The target is bacterial peptide deformylase.

Target sequence: MAIRNIRIFGDDVLRKKAKVVKEITPRVQELIDDMFETMYEGEGVGLAAPQVGILKRIAVIDIGEGPLVLINPEILESKGEQTDKEGCLSNPGKVGEVTRPNFVKVRACDEKMDEYELEAEELLARAICHELDHLDGVLFTDRVVGDILDMSYDEEEIGAEEQL

Starting minibinder: LSFRERARAALALYRREFEELKAWFERVVRSGEYDDRDIKALRRTIHQLRRRVLLAAMKFGDPRFDELFRRIERLKAKFREMVARAEQ

Predicted structure:
Amino acid sequence: MAIRNIRIFGDDVLRKKAKVVKEITPRVQELIDDMFETMYEGEGVGLAAPQVGILKRIAVIDIGEGPLVLINPEILESKGEQTDKEGCLSNPGKVGEVTRPNFVKVRACDEKMDEYELEAEELLARAICHELDHLDGVLFTDRVVGDILDMSYDEEEIGAEEQL
Amino acid sequence: LSFRERARAALALYRREFEELKAWFERVVRSGEYDDRDIKALRRTIHQLRRRVLLAAMKFGDPRFDELFRRIERLKAKFREMVARAEQ
Repeated sequence: MAIRNIRIFGDDVLRKKAKVVKEITPRVQELIDDMFETMYEGEGVGLAAPQVGILKRIAVIDIGEGPLVLINPEILESKGEQTDKEGCLSNPGKVGEVTRPNFVKVRACDEKMDEYELEAEELLARAICHELDHLDGVLFTDRVVGDILDMSYDEEEIGAEEQL
Repeated sequence: LSFRERARAALALYRREFEELKAWFERVVRSGEYDDRDIKALRRTIHQLRRRVLLAAMKFGDPRFDELFRRIERLKAKFREMVARAEQ
């Protein structure tokens, strides 16, 4: 179990399309474990495998409600709209407003390759959309409405921007 | 429950969870006997409590959530120090 290096915007790997996972191997399980540790250490709520240099269709999420593994995820349905700030562990110090569905229904496999469906709203829906974009080489800056802003340090403000 | 009553209930709950987490971390440090499972569980638990307190601070605006958040941040710093020493 290890912390992996997060690839930063400008790295070509972040623009490539991740490949379908066919089976869970010990190496894939180790990757998933490392992705959670890397995400938690970076204080993010989501991480996709391309962000650690691995082109596999795997994402992990924990918005504070428990770990979620998404292998080969596919959005089946989306509804509504929400516009709010997004940051990314691969683009430190930057934020932008992004419009996402307010609701998504996703089909994915868990870490045992068992298929499941999940309905998500609000922050969880946003996190899912953000991570799935990474699997197709799409970055949140591609979808920003308005300007990309610098995060400034403000000792009076806590947790203003979500690191998806 | 009213907005204020919900804030007080959340604060009491998260304070209790923090004290449990702190005691657990201190037992791990004191024993000196921990493995990757302990590190994994502590990191996840710190993350989850940090997230919940952060969201409560934004929702309720009560400065006691900010105080609790800073206590969690200090515990996380000690946890990172413990992990860094173990890797040497």

All structures and outcomes below are computed predictions, and none has been confirmed by experiment.

## Candidate 1: Lys40Phe/Glu73Asn

Carrying Lys40Phe/Glu73Asn, the modelled complex appears less stable than that of the starting design, which remains the working design. Lys40, on the binder's second helix, lies against target Met1 and Glu37 and forms a salt bridge with Asp33. Phenylalanine gives up that bridge and adds packing against target Phe36. On the third helix, Asn73 removes a negative charge near target Glu43 and hydrogen bonds to the backbone of target Glu155. Elsewhere, binder Arg80 gains a salt bridge to Glu155 and Gln48 loses contact with target Gly64. With gains and losses so mixed, this candidate does not reveal which change is responsible.

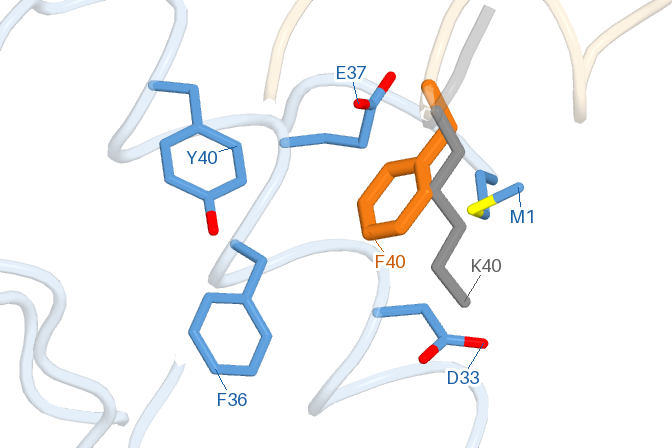
Lys40Phe beside target Met1, Asp33, Phe36 and Glu37, with the old side chain in gray, the new one in orange and target residues in blue. Dashes in these pictures mark polar contacts in a single prediction; the description keeps to bonds found in a majority of the models.

## Candidate 2: Arg80Thr

With Arg80Thr, the binder is predicted to grip the target less well. Arg80 reaches from the third helix to target Glu41, forming a salt bridge with its side chain and a hydrogen bond with its backbone. Threonine is short and uncharged, and only grazes that residue. This acidic spot probably needs the reach and charge of arginine, which is retained.

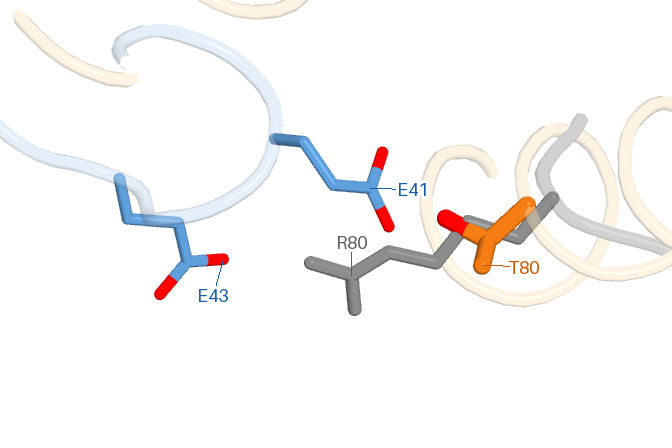
Arg80Thr with target Glu41 and Glu43.

## Candidate 3: Asp36Glu

For Asp36Glu, the prediction is little change in binding. Either residue rests against Met1 at the target's N-terminus. Glutamate keeps the charge and adds a methylene group without finding a new partner, so the working design keeps Asp36.

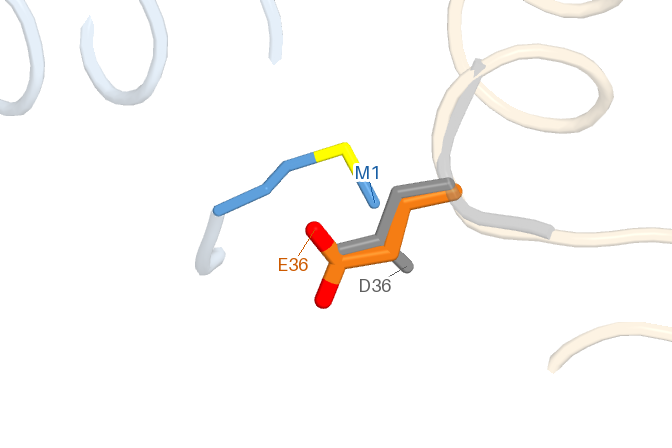
Asp36Glu next to target Met1.

## Candidate 4: Leu55Arg

Carrying Leu55Arg, the complex is predicted to be more stable, and this candidate becomes the working design. Leu55, on the second helix, makes only glancing contact with target Glu162. Arginine forms a salt bridge with that glutamate, lies against target Ile63 and Leu123, and donates a hydrogen bond to the Ile63 backbone, a bond that binder Arg51 loses at the same time. A larger side chain with a polar end may suit a site where hydrophobic and polar groups sit together, although no single contact can be credited.

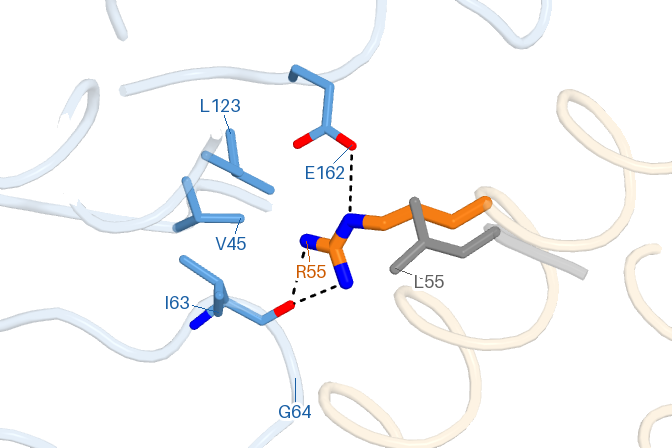
Leu55Arg among target Ile63, Leu123 and Glu162.

## Candidate 5: Arg55Gly

With Arg55Gly, the binder is expected to hold the target far more weakly, and Arg55 stays. No reliable bound arrangement emerges, so the new contacts cannot be described. Glycine removes the side chain that reached target Ile63, Leu123 and Glu162. It is also a poor helix former, and may loosen the helix that carries most of the interface.

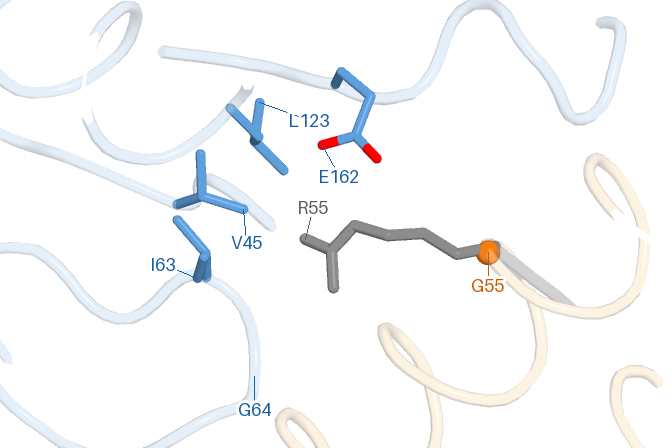
Arg55Gly overlaid on the earlier design's pose, near target Ile63, Leu123 and Glu162.

## Candidate 6: His47Lys

In brief, His47Lys is predicted to bind much worse, and it is not kept. His47, in the middle of the binder's contact face, sits against target Tyr40, Val45 and Asp62 and hydrogen bonds to the Asp62 backbone. The lysine variant cannot be placed on the target with confidence. A flat, compact ring probably fits this space in a way that a flexible charged chain cannot, even with an aspartate nearby.

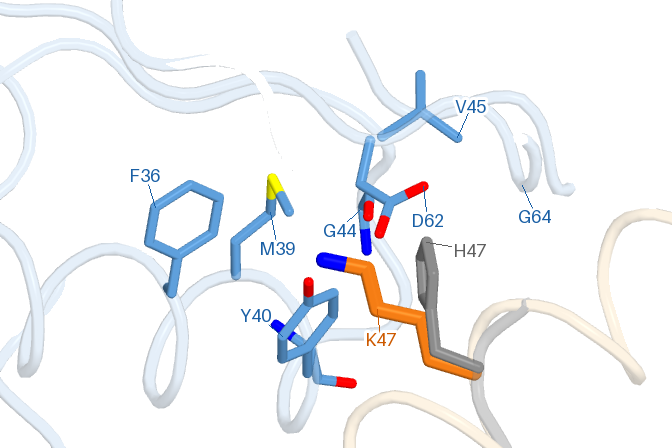
His47Lys superimposed on the earlier design's pose, with target Tyr40, Val45 and Asp62.

## Candidate 7: Lys78Glu

Carrying Lys78Glu, the modelled complex appears about as stable as that of the working design. Position 78 is on the third helix, and neither residue makes lasting contact with the target. This probably explains why reversing the charge matters so little. Lys78 is retained.

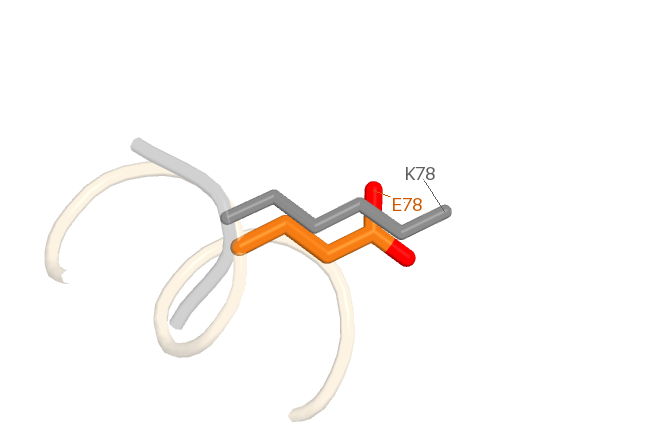
Lys78Glu, with no target residue close enough to be shown.

## Candidate 8: Arg50His/Leu54Val

With Arg50His/Leu54Val, the predicted grip on the target is far weaker, and neither change is adopted. In the working design, Arg50 lies against target Glu43 and forms a salt bridge with it, while Leu54, a helical turn away, touches target Ile158. The variant yields no dependable model of the complex. Histidine is shorter than arginine and mostly neutral, and valine is smaller than leucine and less suited to a helix, so either change or both could account for the loss.

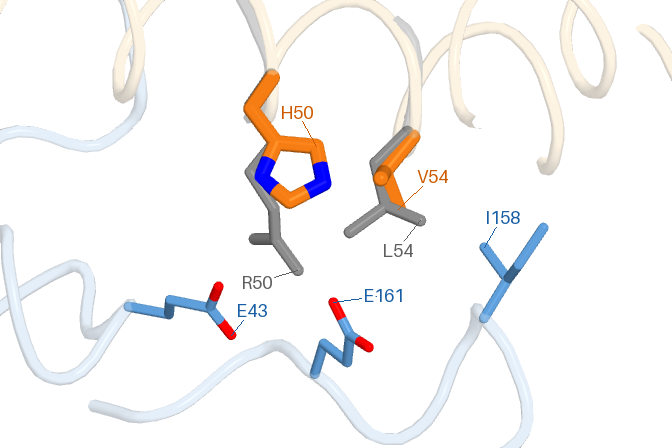
Arg50His/Leu54Val placed on the earlier design's pose, near target Glu43 and Ile158.

## Candidate 9: Arg51Lys/Arg80His

For Arg51Lys/Arg80His, much worse binding is predicted, and the working design stands. Arg51 lies along target Val45, Ile63 and Gly64 and pairs with Glu162. Lysine keeps the salt bridge and the Val45 contact, but leaves Ile63 and Gly64 and hydrogen bonds to the backbone of target Glu43. Binder Arg55 also loses contact with target Leu123. His80 hydrogen bonds to target Glu41 but lacks the salt bridge of arginine. That loss recalls Arg80Thr, and reduced packing around Ile63 may add to it, but the two effects cannot be separated.

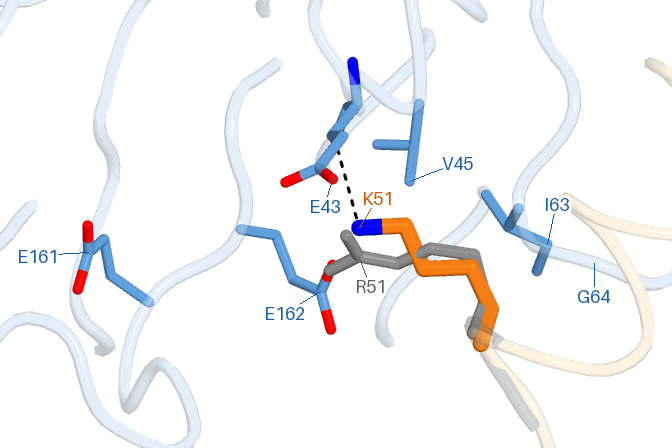
Arg51Lys with target Glu43, Val45, Ile63, Gly64 and Glu162.

## Candidate 10: Arg55Tyr

Carrying Arg55Tyr, the complex is predicted to be about as stable as before, so Arg55 remains. Tyrosine makes no persistent contact with the target, whereas arginine engaged Ile63, Leu123 and Glu162. The contacts do not explain this result, and it suggests that the salt bridge is dispensable. Taking leucine and glycine into account, position 55 may simply favor a large side chain with a polar end.

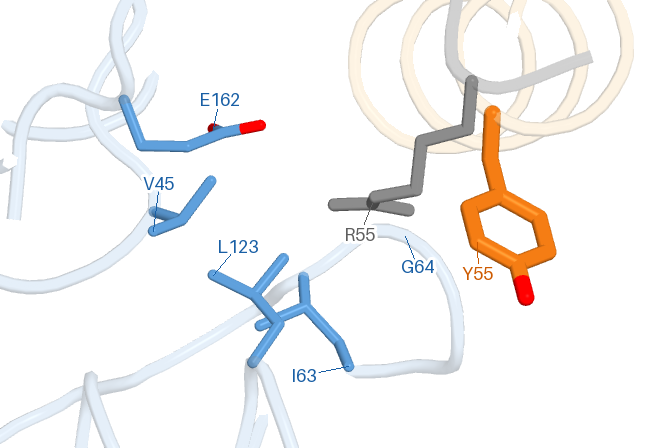
Arg55Tyr near target Ile63, Leu123 and Glu162.

## Candidate 11: Arg51Gln/Met58Phe

With Arg51Gln/Met58Phe, the binder is predicted to grip the target better, and both changes enter the working design. Gln51 keeps the packing against target Val45 and Ile63, gives up Gly64, and replaces the salt bridge to Glu162 with a hydrogen bond. Further along the second helix, Met58 only brushed target Ile158 and Gly159, whereas Phe58 settles against Gly159. Glycine leaves its backbone exposed, which may give an aromatic ring a surface to rest on. Neither change is tested alone, so the gain belongs to the pair, but position 51 apparently does not require a positive charge.

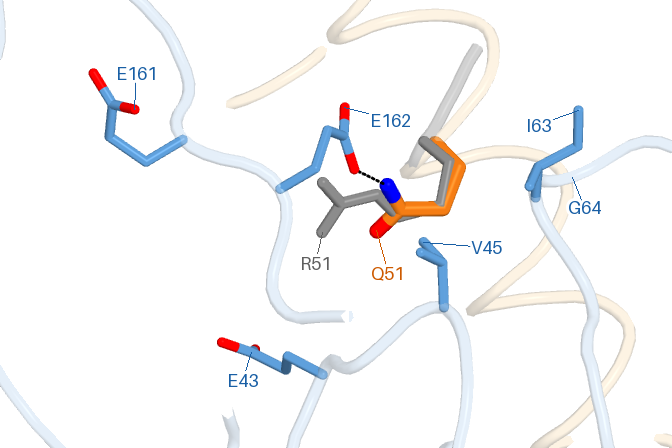
Arg51Gln among target Val45, Ile63, Gly64 and Glu162.

## Candidate 12: Leu1Gln/Ala7Glu

In short, Leu1Gln/Ala7Glu is expected to leave binding much as it is. Position 1 is at the binder's N-terminus and position 7 is in its first helix. Neither engages the target consistently before or after, so the added polarity probably has nothing to act on. The changes are not carried forward.

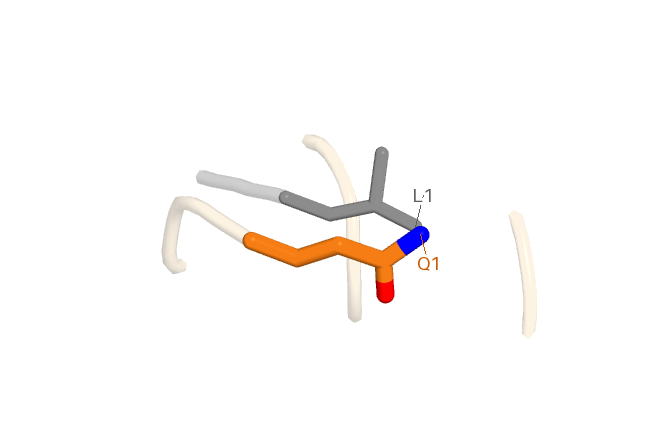
Leu1Gln, with no target residue within drawing range.

## Candidate 13: Lys22Arg/Val29Tyr

Carrying Lys22Arg/Val29Tyr, the modelled complex appears as stable as that of the working design, which is left unchanged. Both positions lie on the first helix and have no sustained contact with the target in either form. Elsewhere, binder Arg80 loses a salt bridge to target Glu43 at no evident cost, suggesting that this pairing matters less than its link to Glu41.

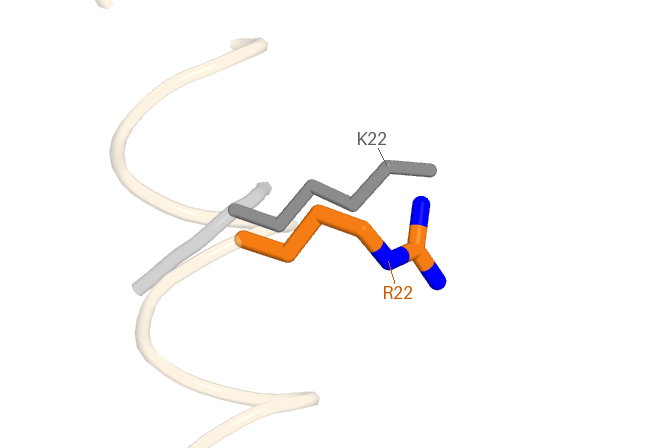
Lys22Arg, with no target residue near enough to appear.

## Candidate 14: Arg50Leu/Gln51Met

With Arg50Leu/Gln51Met, the binder is predicted to hold the target less well, and the pair is set aside. Leu50 still touches target Glu43 but cannot form a salt bridge. Met51 still lies against target Val45 and Ile63 but loses the hydrogen bond to Glu162. Elsewhere, binder Lys76 gains a hydrogen bond to the Glu41 backbone, while Lys40 and Arg55 lose packing against target Glu37 and Leu123, respectively. Offering hydrophobic side chains to acidic partners is a plausible cause of the decline, though the share of each change is unknown.

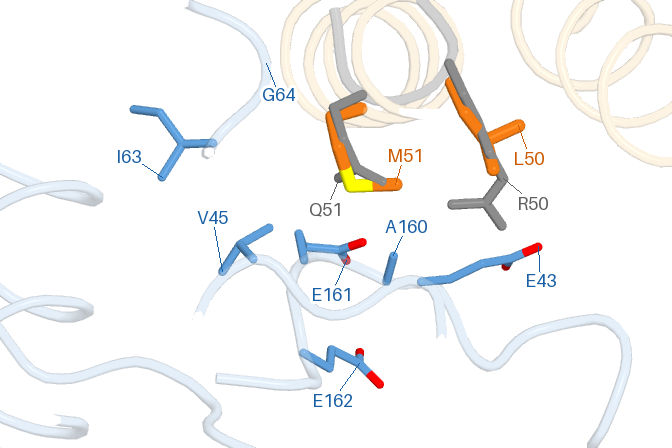
Arg50Leu/Gln51Met with target Glu43, Val45, Ile63 and Glu162.

## Candidate 15: Lys40Phe

For Lys40Phe alone, the prediction is essentially unchanged binding, and Lys40 stays. The ring lies against target Met1, Phe36, Glu37 and Tyr40, but the salt bridge to Asp33 disappears, and binder Asp36 and Ile39 lose contact with Met1. The added aromatic packing seems to offset these losses. This points toward Glu73Asn as the liability in candidate 1, although the working design has changed since then and the comparison is indirect.

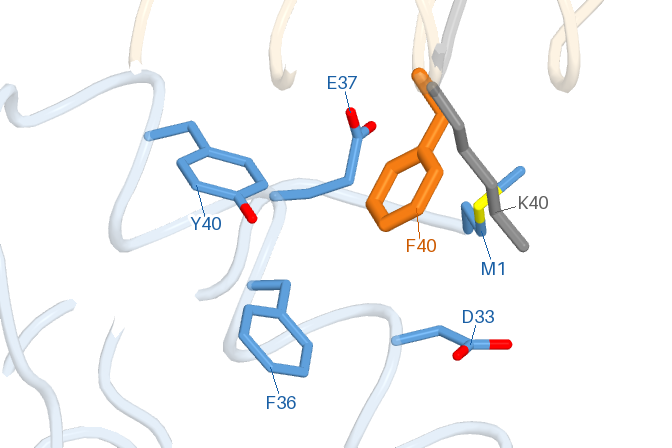
Lys40Phe among target Met1, Asp33, Phe36, Glu37 and Tyr40.

## Final design and target preferences

The best design is candidate 11, which carries Arg51Gln/Leu55Arg/Met58Phe relative to the start. It is predicted to bind far better than the starting design, and its interface is modelled with confidence.

Final sequence: LSFRERARAALALYRREFEELKAWFERVVRSGEYDDRDIKALRRTIHQLRQRVLRAAFKFGDPRFDELFRRIERLKAKFREMVARAEQ

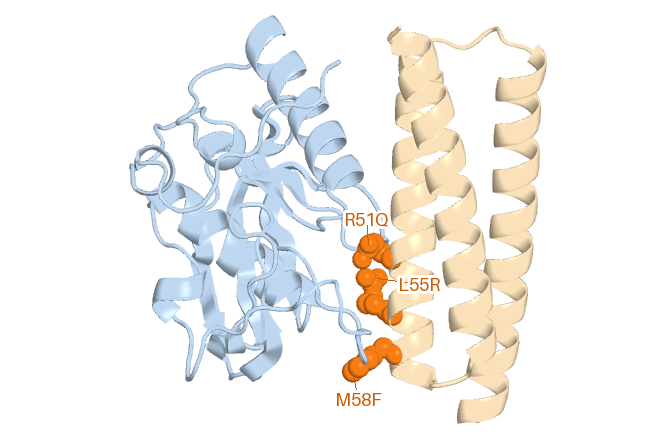
The final complex, with the target in pale blue, the binder in pale orange and the side chains that differ from the start as orange spheres.

The predictions favor a binder that meets this acidic surface with long, basic side chains. Binder Arg80 pairs with target Glu41 and has the most direct support. Arg50 pairs with Glu43, and both candidates that replace it fare worse, though each carries a second change. Arg43 and Lys76 add salt bridges to the same region but are untested.

At the center, the predictions favor the His47 ring against target Tyr40, Val45 and Asp62. Position 55 does best with a large, polar-ended residue, either arginine or tyrosine. In the final model, Arg55 touches target Leu123, bonds to the Ile63 backbone and pairs with Glu65. Glutamine at 51, packing on Val45 and Ile63 while bonding to Glu162, is favored together with phenylalanine at 58 against Gly159. Position 40 accepts lysine or phenylalanine, position 36 accepts either acidic residue, and the tested positions away from the interface have little effect.

The predictions argue against glycine at 55, lysine at 47, shorter and uncharged residues at 80, and making positions 50 and 51 both hydrophobic. Positive charge alone does not appear sufficient, since each side chain also has to fit the target surface beneath it.